Scientist: The target is the mitochondrial single-stranded DNA-binding protein RIM1 from Candida viswanathii: MLRSFTRSFSATAARSDYARAQILGTVGRVDFRESPSGTRYVRYSIAVNRYNKEKEQDVAYWHSVMAFHGLERLEKALRPGALVHVDASINESEYTDSNGEKQYSTLLVQERLDILRFPKKQAEEASE

The starting minibinder is: GPESLVEEAEEFIESKSIEEAVRVLVRLLRQMRGADERIVVRNILLFMRIAARMGFDVEEYARRLKEKLREEGMDEFLEPVEEAYREAQ

Backbone model:
């Protein structure tokens, strides 16, 4: 059955659609970088623990996030072990592999970050 | 194997010139032939916004991108590039 699903959006449909993620979890690696052009950015990971029935234990699921703004604040505050809530855009690519199967790849780009609990050794970790 | 979008974005950011940045996106688009047009437009827009943060002239980036796509016989991406450019304004 072909569903009569008409896009109610106008010529701006690409601007109206969005995909976003909200992630509450613990920060893992934090990697501040500067490109040859002087562009600063950070890549960090967030662990989300979920119960895994087959292993009968919590398992960490990792999400990689990139951020391009607010880096001075992030350099001061974003540390491994912090509890954070992130609001990120989901940017995906879709391609057909050599076997003819569709594959997807995802990039999370930070739009908002809230640090809810700092790690107890934040000052010490900043010196390492 | 095609690269993750994270790896493509990092390679793009590490580009030393507009020409390198164009080649990165053209490679990604070649892997996206046949993909949903809305996903294509959103990816081009993402990279145009990154280009702007890198200090590239987005108008020049878009122009060179279209030229390279024509050279590569990838004309199906010309309208998506123009749409993304209009949105990036």
């Amino acid at each position: 059955m072909l569903r009569s699903f008409t896009r109610s959006f106008s010529a701006t449909a690409a601007r109206s659609d969005y995909a976003r993620a909200q992630i509450l979890g613990t920060v893992g690696r934090v990697d501040f970088r500067e490109s040859p052009s002087g562009t600063r950015y950070v890549r960090y990971s967030i662990a989300v623990n979920r119960y895994n029935k087959e292993k009968e234990q919590d398992v960490a699921y990792w999400h990689s996030v990139m951020a391009f703004h607010g880096l001075e604040r992030l350099e001061k505050a974003l540390r491994p072990g912090a509890l954070v809530h992130v609001d990120a855009s989901i940017n995906e690519s879709e391609y057909t592999d050599s076997n003819g199967e569709k594959q997807y790849s995802t990039l999370l780009v930070q739009e908002r970050l809230d640090i809810l609990r700092f790690p107890k050794k934040q000052a010490e970790e900043a010196s390492e | 194997g095609p690269e993750s979008l994270v790896e493509e974005a990092e390679e793009f950011i590490e580009s030393k010139s507009i020409e390198e940045a164009v080649r990165v996106l053209v490679r990604l688009l070649r892997q996206m032939r046949g993909a949903d047009e809305r996903i294509v437009v959103r990816n081009i827009l993402l990279f145009m916004r990154i280009a702007a943060r890198m200090g590239f002239d987005v108008e020049e980036y878009a122009r060179r991108l279209k030229e390279k796509l024509r050279e590569e016989g990838m004309d199906e991406f010309l309208e998506p590039v123009e749409e993304a450019y209009r949105e990036a304004q």

Colleague: However plausible they seem, all the structures and binding effects here are computed, not measured.

Scientist: The first mutant is I13L, in the binder's first helix. The isoleucine rests against target T39, Y41 and F68, with a backbone hydrogen bond to S35. What happens?

Colleague: Predicted affinity increases, making this the current lead. Leucine keeps target Y41 and F68, while binder Q31 gains a backbone hydrogen bond with target T96. Leucine's shape may suit the aromatic pair better, though contacts shift elsewhere too.

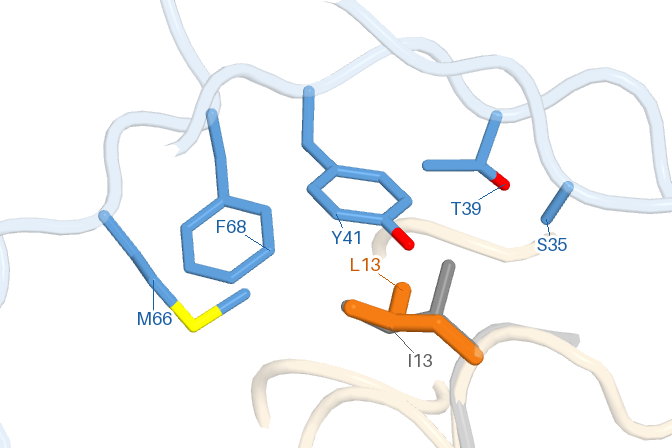
I13L near target Y41 and F68, with the old side chain gray, the new one orange and target residues blue. Only one of the repeated predictions is pictured each time, with dashes for its possible hydrogen bonds; some don't hold up in repeat predictions, and the text doesn't count them.

Scientist: And R53L, in helix 3? The arginine hydrogen-bonds to target H69 and, through the backbone, to T39.

Colleague: That is computed to be favorable and is carried forward. Leucine gives up target H69 and lies against F68, whose ring probably prefers a nonpolar neighbor.

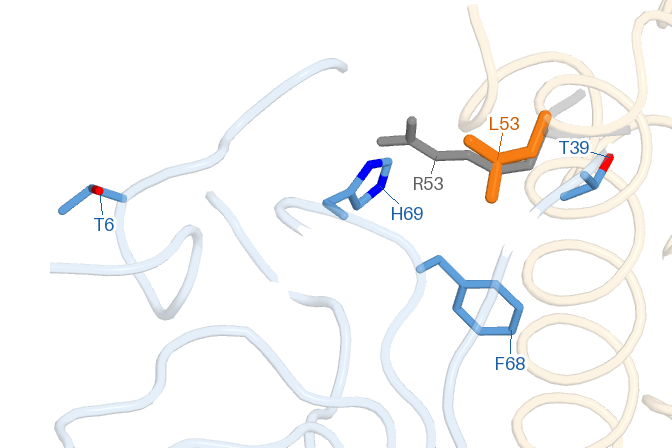
R53L with target T39, F68 and H69.

Scientist: What about M32R, in helix 2, where methionine contacts target S93?

Colleague: It brings a predicted gain and joins the lead. Arginine hydrogen-bonds to target S93 and leans on Y95. A long chain with a polar tip seems suited to this serine and tyrosine surface.

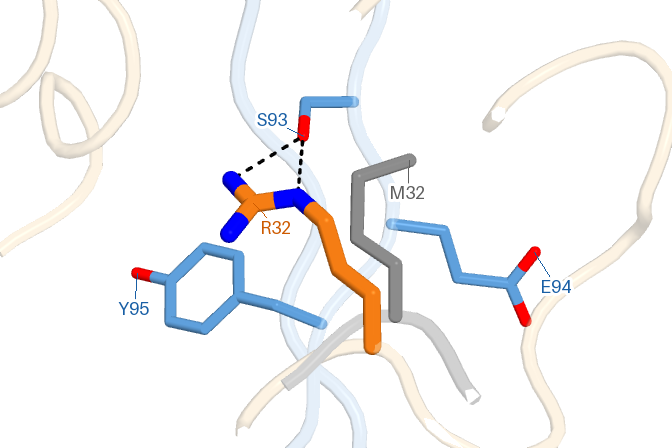
M32R beside target S93, E94 and Y95.

Scientist: E10V replaces a helix 1 glutamate that touches target Y41 and forms salt bridges with R33 and R43. How does it fare?

Colleague: Predicted binding is essentially unchanged, so the lead stays. Valine only grazes target Y41, R43 and M66, suggesting that those salt bridges contribute little overall.

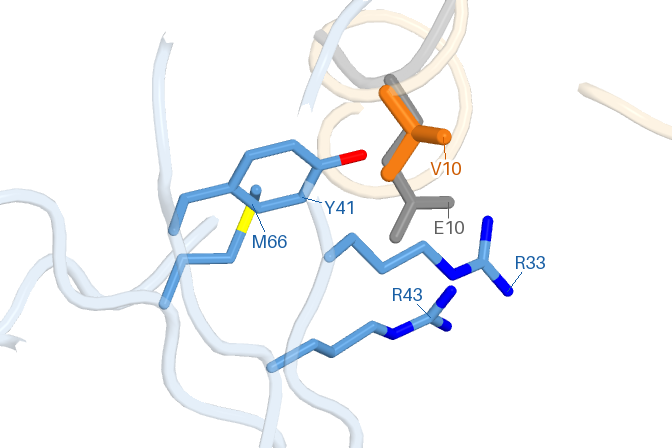
E10V among target R33, Y41, R43 and M66.

Scientist: And E14L, where the binder's glutamate sits against target P36?

Colleague: It ranks lower and is dropped. Leucine touches the same proline, so the local contacts don't explain the result.

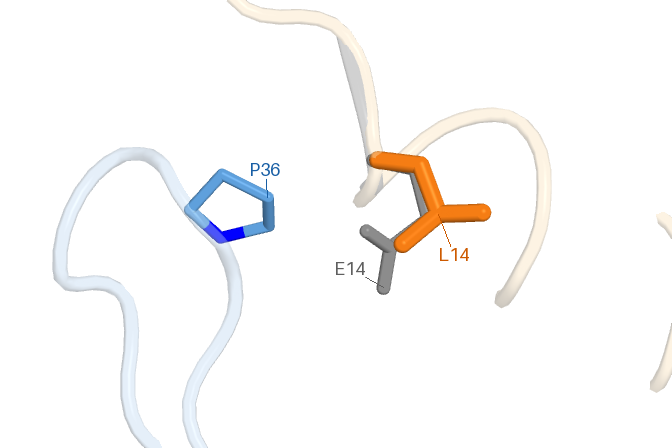
E14L next to target P36.

Scientist: A88F changes a helix 5 alanine with no lasting target contact. What does it do?

Colleague: Predicted binding is improved, and the lead takes it on. Phenylalanine makes no lasting contact either. It might help the binder's own packing, but that is speculation.

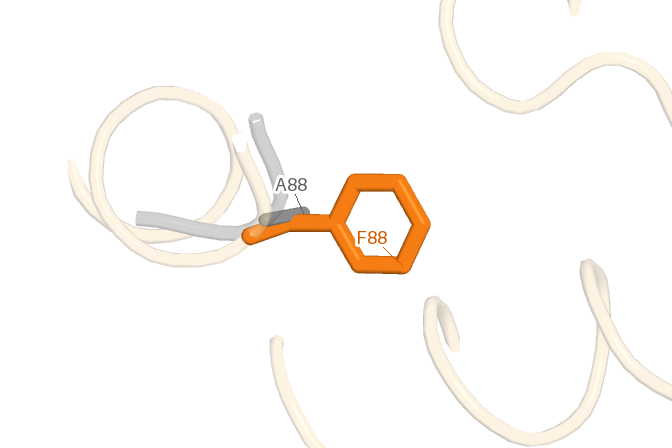
A88F, with no target residue close enough to be drawn.

Scientist: Next is S4K/L5Q/A35Y/L46Y. Binder S4 hydrogen-bonds to target Y95, and L5 nestles among target N91, S93, T106 and L107. Binder A35 and L46 touch target E94 and N91, respectively.

Colleague: The predicted loss is large, and the set is discarded. The binder can no longer be placed reliably. Losing a nonpolar anchor or crowding the target's strand could be responsible, but no single substitution can be blamed.

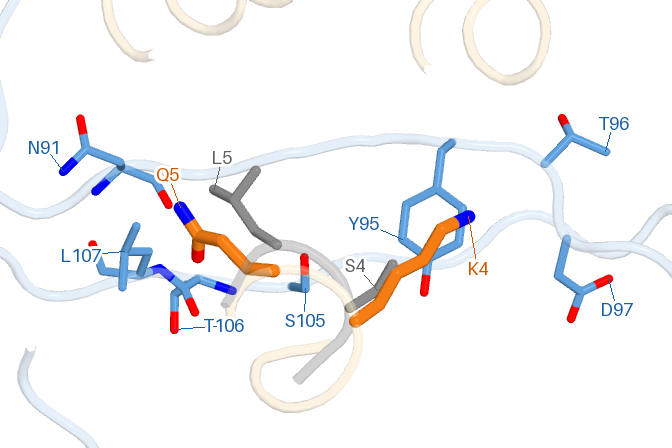
S4K and L5Q laid onto the earlier design's pose, near target N91, Y95, S105 and L107.

Scientist: What about S4A alone, replacing the serine that touches and hydrogen-bonds to target Y95?

Colleague: Predicted affinity decreases sharply, so serine stays. Alanine merely brushes target S105, and the backbone bond between binder Q31 and target T96 disappears. The hydroxyl may help position the binder's N-terminal loop.

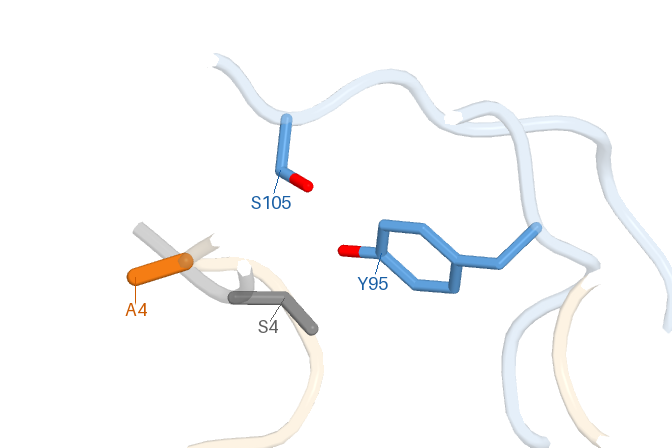
S4A with target Y95 and S105.

Scientist: Now V6E/E10V/I39L/E87R. Binder V6 contacts target R43 and L107, and E10 touches target Y41 and pairs with R43. Binder I39 lies on target S93 and E94, and E87 hydrogen-bonds to target S16.

Colleague: This ranks higher and becomes the current lead. Binder E6 forms a salt bridge with target R43, hydrogen-bonds to S64 and touches M66 and L107. Binder V10 rests on target R43, L39 skims target E92 and E94, and R87 touches target S16. New salt bridges also link binder E7 to target R43 and binder R42 to target E92. The acids around that target arginine plausibly help, but credit belongs to the set; E10V alone was neutral earlier.

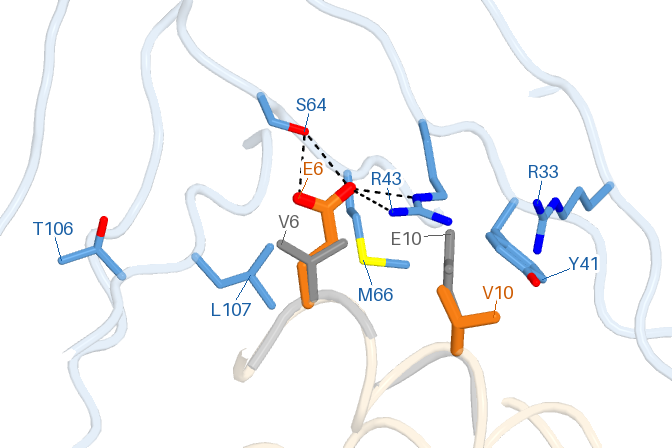
V6E and E10V near target R43, S64, M66 and L107.

Scientist: How about L28H? That helix 2 leucine has no persistent target contact.

Colleague: It is computed to be strongly unfavorable and is left out. Histidine hardly reaches target S93, the binder shifts position, and its A9 loses target M66. The leucine may support the binder's fold in a way a polar ring cannot.

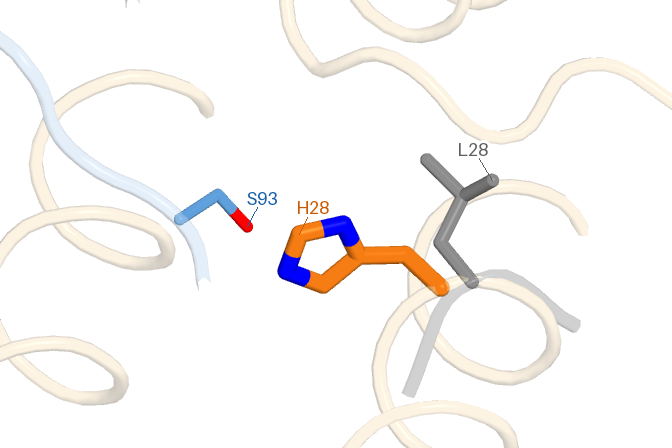
L28H near target S93.

Scientist: And Q31E, in helix 2, where the glutamine's backbone hydrogen-bonds to the backbone of target T96?

Colleague: It ranks about level, and the lead keeps glutamine. Glutamate makes only faint contact with target Y95 and T96. Binder P2 and L5 pick up contacts, which may compensate.

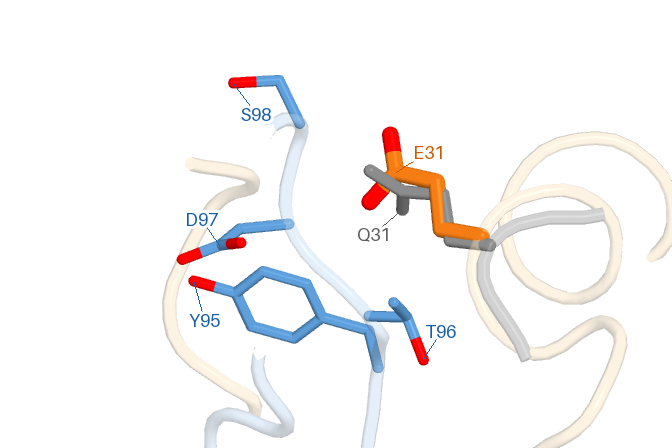
Q31E alongside target Y95 and T96.

Scientist: E3Q changes a glutamate in the binder's N-terminal loop that lies against target Y95. What is the result?

Colleague: There is no real predicted change, so it isn't adopted. Glutamine has a backbone hydrogen bond to target Y95, while binder E7 loses its salt bridge with target R43. The charge at position 3 appears dispensable.

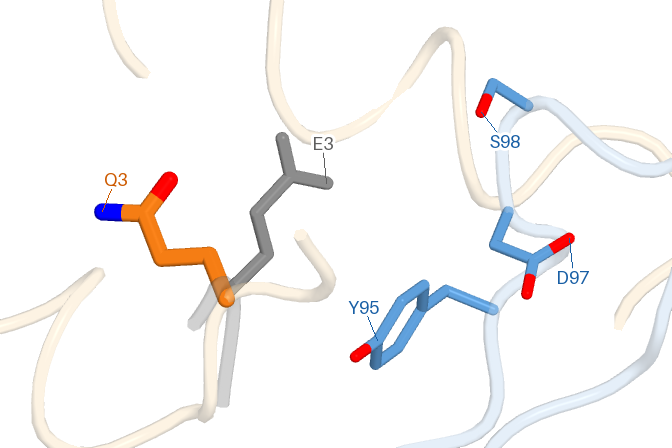
E3Q with target Y95, D97 and S98.

Scientist: What of N43Y, in helix 3? The asparagine touches target S93 and hydrogen-bonds to the backbone of E92.

Colleague: Predicted binding is reduced, and asparagine remains. Tyrosine keeps target S93 but loses the hydrogen bond. A small amide probably fits this exposed backbone better than a bulky ring.

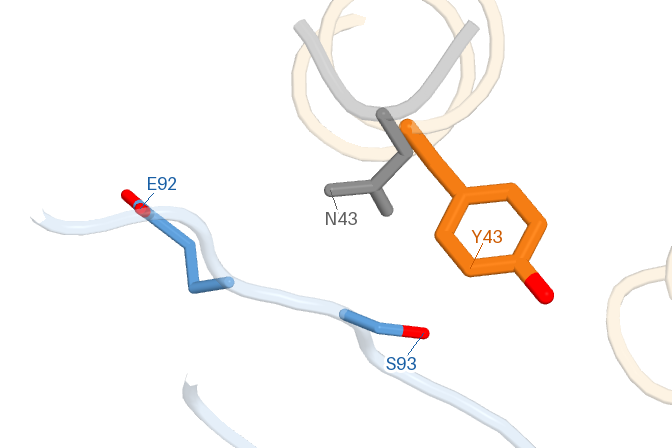
N43Y beside target E92 and S93.

Scientist: L53R restores the binder's original residue, replacing a leucine that contacts target F68 and has a backbone hydrogen bond to T39.

Colleague: That gives a predicted loss, so leucine stays. Arginine reaches target F68 and H69 but lacks the T39 bond. Both directions of this swap suggest that the site prefers leucine to a charged chain.

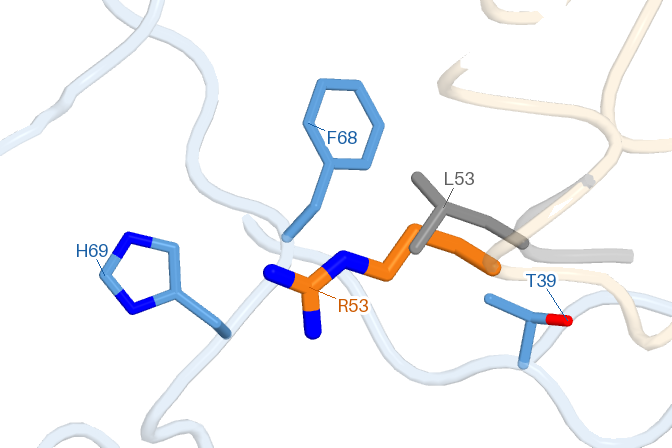
L53R with target T39, F68 and H69.

Scientist: Then E6D/A35P/R42L/L53I? Binder E6 engages target R43, S64, M66 and L107, while A35 touches target E94. Binder R42 pairs with target E92, and L53 meets target T39 and F68.

Colleague: The mutant ranks far lower and is set aside. Binder D6 keeps target R43 and L107 but misses S64 and M66, perhaps being too short. Binder P35 loses target E94, L42 trades its salt bridge for a faint touch on target D17, and I53 retains only target F68. Any of these could contribute.

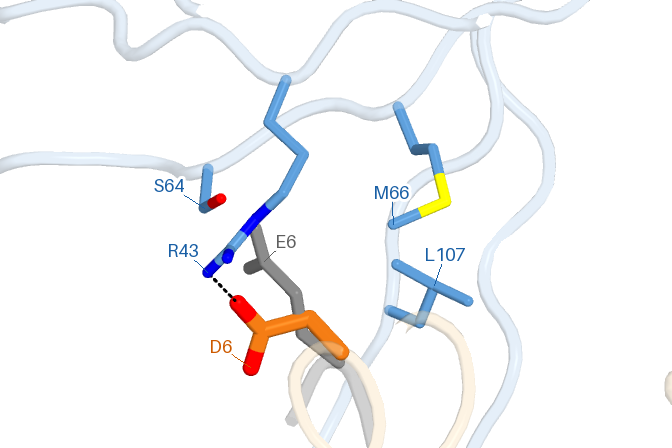
E6D among target R43, S64, M66 and L107.

Scientist: And L39N, in helix 3, where leucine lightly touches target E92 and E94?

Colleague: Predicted affinity holds about steady, so the lead is unaltered. Asparagine hydrogen-bonds to the backbone of both target residues, but binder R42 loses its salt bridge, and A9 and I50 lose nonpolar contacts. These effects may cancel.

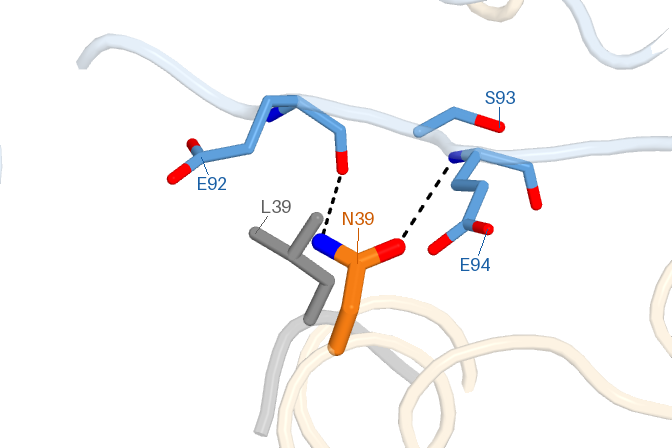
L39N along target E92, S93 and E94.

Scientist: What about V10I, where the binder's valine rests on target R43?

Colleague: Predicted affinity decreases, and valine is retained. Isoleucine still touches target R43, but binder E7 loses its salt bridge there and A9 loses target M66. Since flexible glutamate and smaller valine were both tolerated, the larger branched chain may crowd its neighbors.

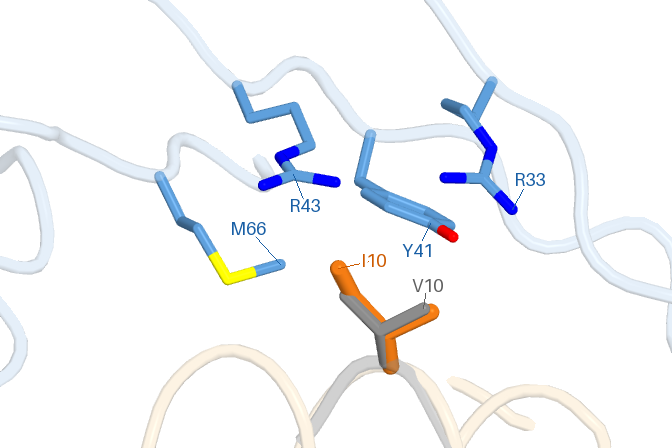
V10I among target R33, Y41, R43 and M66.

Scientist: Which design is best overall?

Colleague: The one carrying V6E/E10V/I13L/M32R/I39L/R53L/E87R/A88F. It ranks far higher than the start, with a confidently predicted interface: GPESLEEEAVEFLESKSIEEAVRVLVRLLRQRRGADERLVVRNILLFMRIAALMGFDVEEYARRLKEKLREEGMDEFLEPVEEAYRRFQ

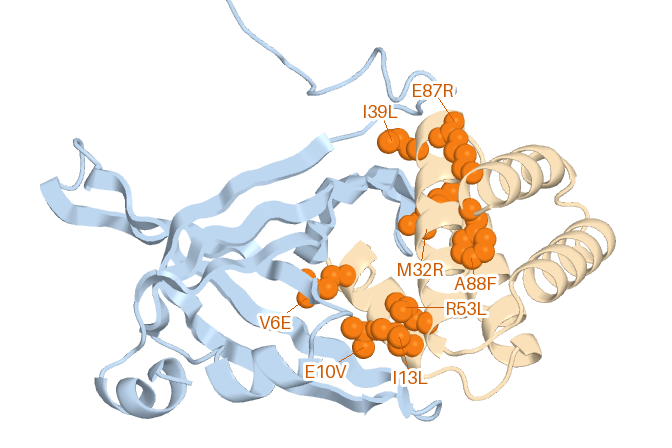
The final complex, with the target pale blue, the binder pale orange and side chains that differ from the start as orange spheres.

Scientist: So what does this target want from a binder?

Colleague: The predictions favor nonpolar cover for target Y41 and F68, supplied by binder L13, I50 and L53, with binder L5 against target L107. Around target R43, the best design places glutamates at binder positions 6 and 7 and a compact valine at 10, though their separate contributions are uncertain. Along the target strand from E92 to T96, the predictions favor polar partners: binder N43 for the backbone, R32 beside target Y95 and probably R42 opposite target E92.

They also favor keeping binder S4, E14 and L28 and adding F88, although the final contacts explain none of these. Binder positions 3, 31 and 39 tolerate the changes tried. The substitutions to avoid are alanine at 4, isoleucine at 10, leucine at 14, histidine at 28, tyrosine at 43 and arginine at 53.